# Side-chain swaps in a nanobody against TsaE

The target is tRNA threonylcarbamoyladenosine biosynthesis protein TsaE, from the Parcubacteria group.

Target sequence: MVIDSSGTLDTSRTAHDLAKTIIEKPLKNRAVVVALEGELGAGKTTFVQAFAKTLGVQETLTSPTFVILKHYTLHATRYANLVHIDAYRLKDHIELEKLGIKNLVANPCNIILIEWADRVREILPEDTIYIQMDHIDEKTRKISINQL

Starting nanobody, numbered sequentially along the chain: EVQLVESGGGLVQAGGSLRLFCAASGFTLRGYSVAWLRQAPGKRREWVAYITPLGTPLYADSVRDRFTISRDNAKNTVSLQMNSLKPEDTAIYFCAANNFIVVGPGIDESLFDHWGQGTQVTVSS

The predicted pose of the binder on its target:
Amino acid sequence: MVIDSSGTLDTSRTAHDLAKTIIEKPLKNRAVVVALEGELGAGKTTFVQAFAKTLGVQETLTSPTFVILKHYTLHATRYANLVHIDAYRLKDHIELEKLGIKNLVANPCNIILIEWADRVREILPEDTIYIQMDHIDEKTRKISINQL
Amino acid sequence: EVQLVESGGGLVQAGGSLRLFCAASGFTLRGYSVAWLRQAPGKRREWVAYITPLGTPLYADSVRDRFTISRDNAKNTVSLQMNSLKPEDTAIYFCAANNFIVVGPGIDESLFDHWGQGTQVTVSS
């Protein structure tokens, strides 16, 4: 990875750096949960794709429009799975519980990436990493990372 | 009670080095981006170095390859190593923090919520 010293950062670099931080730490007693929130068009797709690529996922991730949840096998890290969840279609957290989120969170070999997480915040672990992505202006965005 | 305090400024000859420190009290810098900005006499305050909560550094063109920003979350500090100093580096240096990463073409001082008082760096010829 080459750090851009020209005075700019991009969303892909930020996603890469977060993914590297996660895989360099020892495994926890449960999954690492990353929750994406924020404005439409603020770069969430770019973030998701760069995050997954850093973890070794070779296919392009797209939001699971009808499936809600997709698993990706990881090979080059201590984590075994990336679980990509799109909570947009869920009415509330009860529907995610019916899909077995508690078992997924209990597995320390999972990294769980949830889009539209505000709909299901109530059931997420207290150590969930929240990523808020918003616009500042036409060319400038902000990415807030909580629970690092 | 939330506070940023700069230290390490002083007088140095051209070609010399200084290390600045920014210490936070009353809050943790974990999760915060930190910038160093400087204001030379009669000039606008300008951004010189920036570090994300994830440790990614960014530098203004005028200081690239001479300055190094780093963070130590355990000590709740950010530092700026300044090498190969020039008289044009003479300024009051401020540290500033906000709780997000700026993505885009520039770092605007209006984006920062917490500011230190500044520390003077003087580079003699």

All structures and outcomes here are computed predictions, not measurements.

## F100Y

Problem: Binder F100, in CDR3, rests against target K142 and S144. What is the predicted effect of F100Y on binding?

Solution: None. Y100 keeps both contacts and also reaches target I136, but the added hydroxyl seems to offer little. The starting design remains the running best.

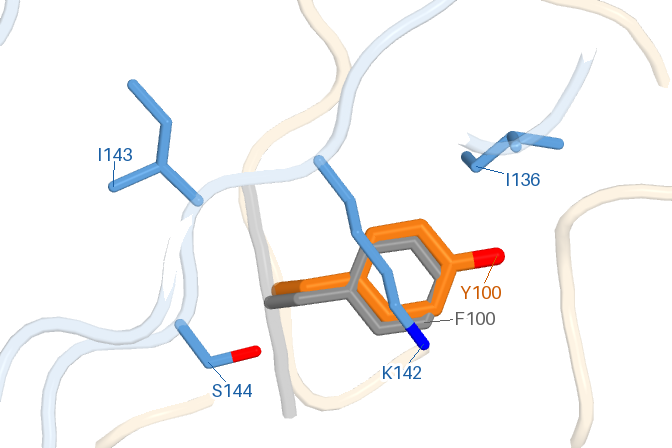
F100Y beside target I136, K142, I143 and S144, with the old side chain gray, the new one orange and target residues blue. Only one of the repeated predictions is pictured each time, with dashes for its possible hydrogen bonds; the text follows the consensus of the predictions, so the two can differ.

## L54H

Problem: Binder L54, in CDR2, touches target D17, L18, I145 and L148. Is L54H predicted to be a help, a hindrance or neither?

Solution: A hindrance. The variant cannot be placed reliably on the target. Polar histidine probably suits this largely hydrophobic patch less well than leucine, which stays.

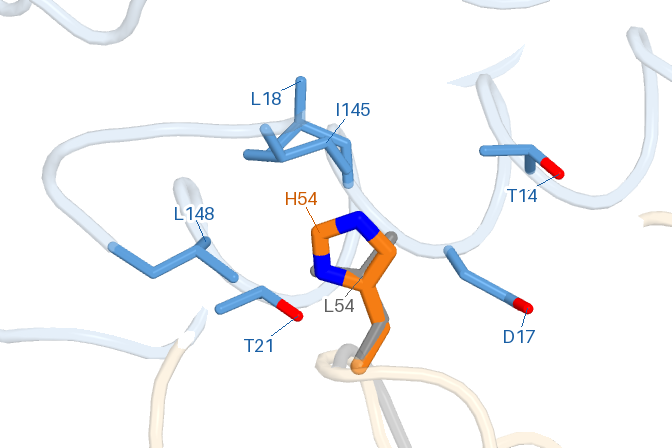
L54H laid onto the earlier design's pose, near target D17, L18, I145 and L148.

## G104K

Problem: Binder G104, in CDR3, shares a backbone hydrogen bond with target L9. How is G104K expected to bind relative to the running best?

Solution: Likely worse. No dependable pose emerges. Lysine may need more room than this stretch of loop allows, so G104 is kept.

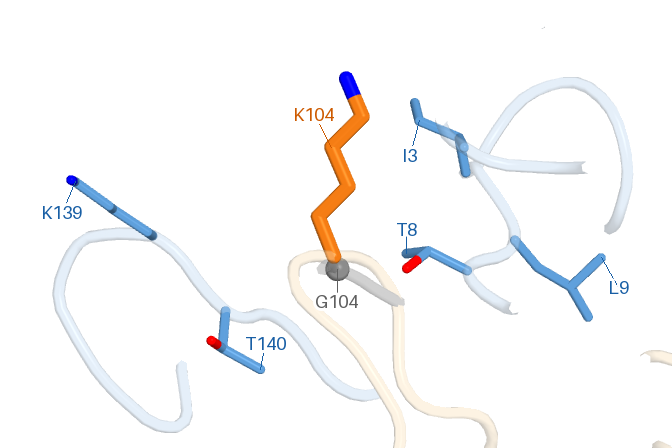
G104K with target T8, L9, K139 and T140.

## I101V

Problem: Binder I101, in CDR3, pairs its backbone with target I143 and lies against I143 and I145. Is I101V bad news for predicted binding?

Solution: Yes, it is. The new contacts are uncertain, but valine is one carbon smaller and may cover these hydrophobic strand residues less fully. I101 stays.

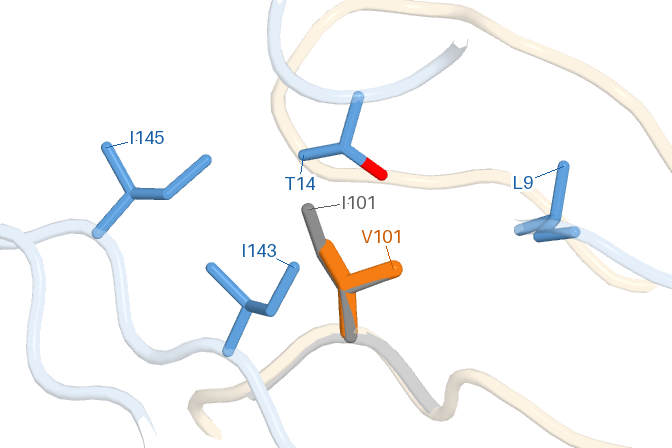
I101V with target L9, T14, I143 and I145.

## L54R

Problem: Binder L54 meets target D17 as well as L18, I145 and L148. Would L54R help or hurt the modelled interaction?

Solution: Hurt. Arginine could in principle pair with D17, but the variant has no trustworthy pose. A charge among the hydrophobic residues probably costs more than it gains, and the swap is dropped.

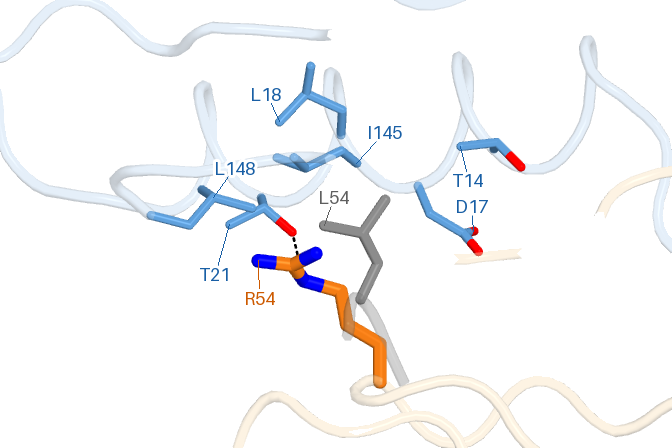
L54R with target D17, L18, I145 and L148.

## L54F

Problem: Binder L54 bridges target D17 and L18, on a helix, and I145 and L148. What does L54F bring to predicted binding?

Solution: Improvement. F54 touches the same residues, while binder P53 gains contact with target L148 and the backbone of binder G106 hydrogen-bonds to target T140. The larger nonpolar ring probably fills the patch better. This variant becomes the running best.

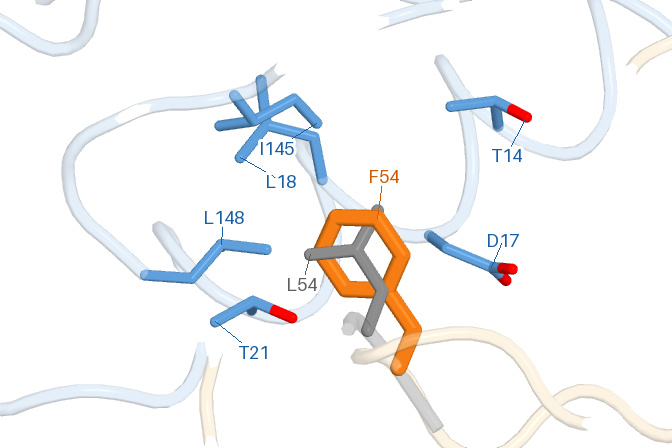
L54F with target D17, L18, I145 and L148.

## F54W

Problem: Binder F54 now sits against target D17, L18, I145 and L148. What is the computed verdict on F54W: a help, a hindrance or neither?

Solution: A large hindrance. The binder's placement becomes uncertain. Tryptophan's double ring may exceed the space available, so F54 stays.

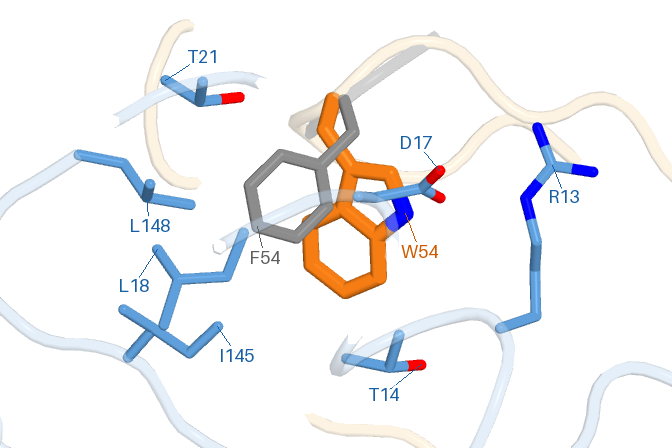
F54W laid onto the earlier design's pose, near target R13, D17, L18, I145 and L148.

## D108R

Problem: Binder D108, in CDR3, has no consistent contact with the target. What is the expected binding outcome of D108R relative to the running best?

Solution: Likely improved. R108 forms a salt bridge with target D137, so reversing the charge plausibly turns an acidic neighbour into a partner. The running best is now L54F+D108R.

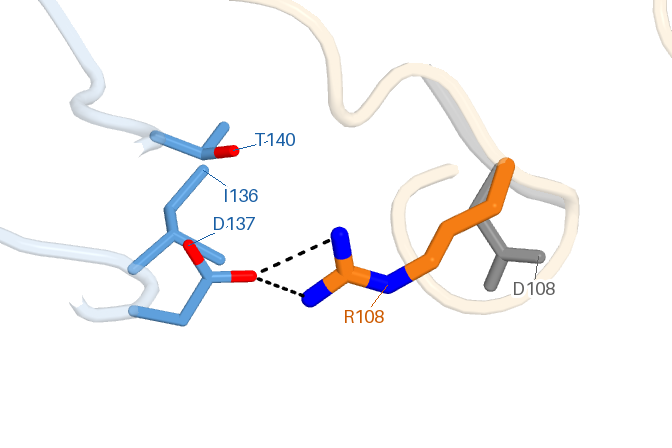
D108R with target I136, D137 and T140.

## V103P

Problem: Binder V103, in CDR3, touches target D10, R141 and I143 and shares a backbone hydrogen bond with R141. Is V103P bad news for modelled binding?

Solution: Yes, very bad news. No reliable pose is found. Proline lacks an amide hydrogen and constrains the backbone, either of which could disrupt the pairing with R141. V103 stays.

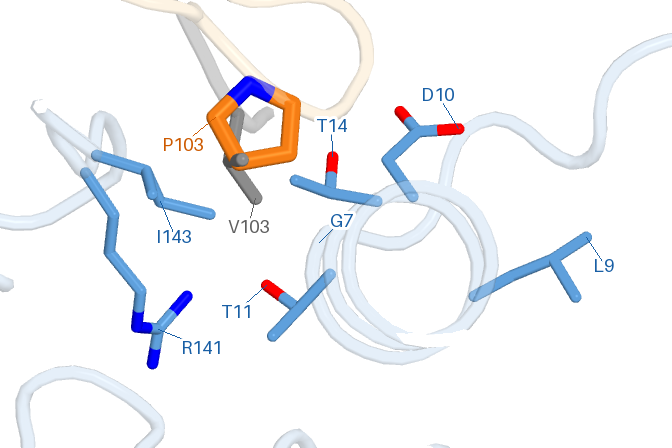
V103P with target D10, T11, R141 and I143.

## F54W with R108 in place

Problem: In the running best, binder F54 contacts target D17, L18, T21, I145 and L148. Would F54W help or hurt the predicted interaction in this setting?

Solution: Hurt, and badly. The pose is again unresolved, which suggests that R108 cannot make up for an oversized ring. F54 is kept.

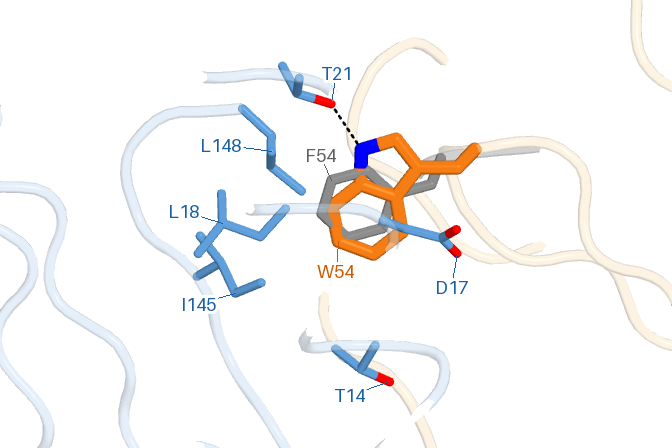
F54W with target D17, L18, T21, I145 and L148.

## F100D

Problem: Binder F100 lies over target K142 and S144. What is the predicted binding consequence of F100D?

Solution: Decline. D100 touches K142 without forming a salt bridge and loses S144. Since tyrosine is tolerated, a broad ring seems more useful here than an opposing charge. F100 stays.

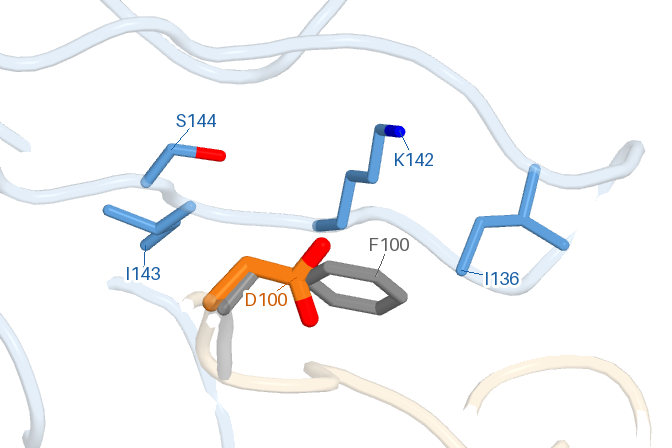
F100D with target I136, K142, I143 and S144.

## G104A

Problem: Binder G104 hydrogen-bonds to target L9, backbone to backbone. Is G104A expected to be a help, a hindrance or neither?

Solution: A large hindrance. A104 touches target T140 but loses the bond to L9. New contacts from binder T52 to target L9 and binder R108 to target T140 do not compensate. Even a methyl group appears to displace the loop, so glycine stays.

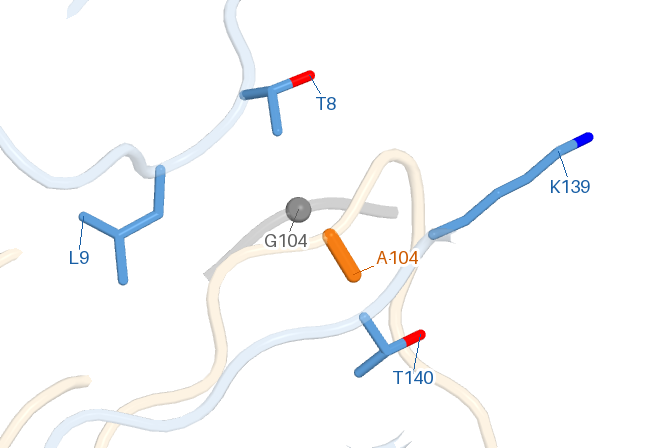
G104A with target T8, L9, K139 and T140.

## V103D

Problem: Binder V103 nestles among target D10, R141 and I143. How is V103D expected to bind compared with the running best?

Solution: Likely far worse. D103 keeps those contacts and the backbone bond to R141, and adds hydrogen bonds to target D10 and T11. Stripping water from a charge beside acidic D10 and nonpolar I143 probably costs more than these bonds repay. V103 is retained.

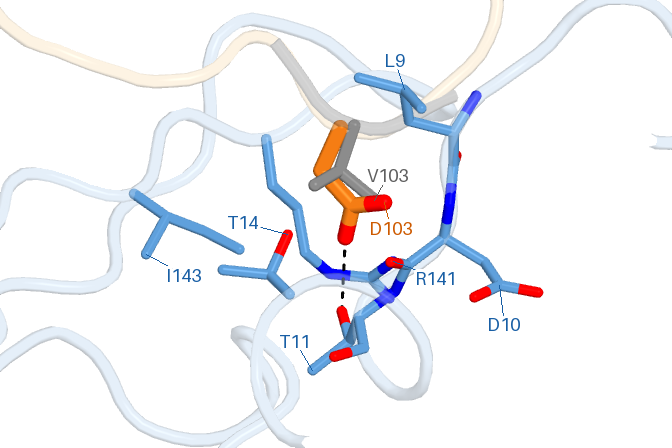
V103D with target D10, T11, R141 and I143.

## N99M

Problem: Binder N99, in CDR3, only grazes target S144. Is N99M bad news for predicted binding?

Solution: No, it is good news. M99 brushes target S144 and I145, contacts too faint to explain the gain. The running best becomes L54F+N99M+D108R.

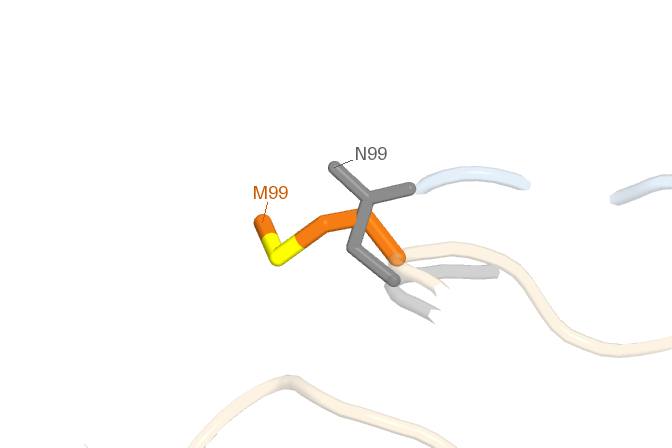
N99M, with no target residue close enough to be drawn.

## V103L

Problem: Binder V103 contacts target D10, R141 and I143. Would V103L help or hurt the computed interaction?

Solution: Hurt. L103 keeps these contacts and the backbone bond to R141, and also reaches target L9 and T11. Binder R30 gains a hydrogen bond to the backbone of target L148, while binder R64 loses one to that of target S5. Leucine's shape may fit less well despite touching more, and valine stays.

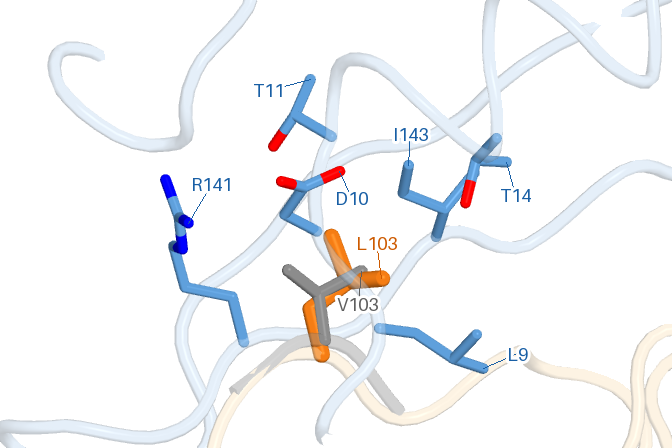
V103L with target L9, D10, T11, R141 and I143.

## V103I

Problem: Binder V103 still sits against target D10, R141 and I143. What is the predicted effect of V103I on binding?

Solution: None. I103 preserves valine's interactions and adds target L9, while binder F100 reaches target I136. The bond from binder R64 to target S5 is lost here too, so that loss alone is unlikely to explain leucine's decline. Branching at the beta carbon, shared by valine and isoleucine, may be what suits this site. The running best is unchanged.

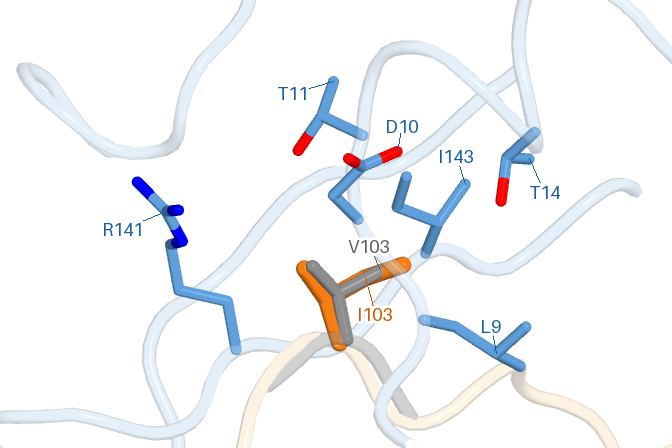
V103I with target L9, D10, T11, R141 and I143.

## L54F+N99M+D108R

The overall best design carries these three swaps. Its predicted binding is far better than that of the start, and its interface is modelled with moderate confidence.

Final sequence: EVQLVESGGGLVQAGGSLRLFCAASGFTLRGYSVAWLRQAPGKRREWVAYITPFGTPLYADSVRDRFTISRDNAKNTVSLQMNSLKPEDTAIYFCAANMFIVVGPGIRESLFDHWGQGTQVTVSS

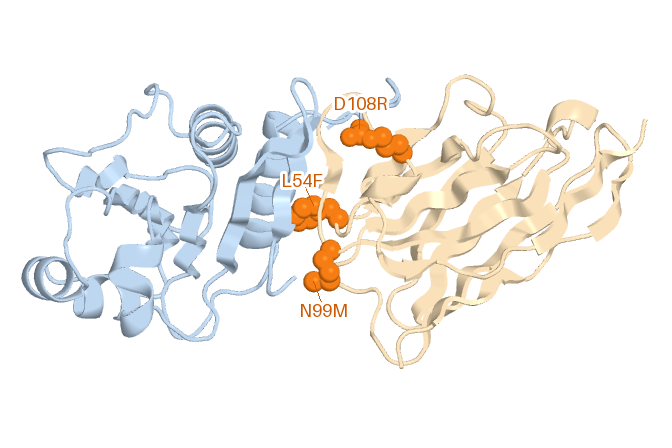
The final complex, with the target pale blue, the binder pale orange and side chains that differ from the start as orange spheres.

## What this target wants from a binder

The predictions favor a CDR3 held by backbone hydrogen bonds, from binder I101, V103 and G104 to target I143, R141 and L9 respectively. They prefer isoleucine to valine at 101, valine or isoleucine at 103, and glycine at 104.

Around this core, they favor phenylalanine at binder position 54 against target L18, I145 and L148, an aromatic ring at 100 over target K142 and S144, and arginine at 108 opposite target D137. Methionine at binder position 99 also helps, for reasons that remain unclear.

They argue against histidine, arginine or tryptophan at binder position 54, aspartate at 100, proline, aspartate or leucine at 103, and alanine or lysine at 104. In these models, extra contacts are no substitute for a side chain of suitable shape and polarity.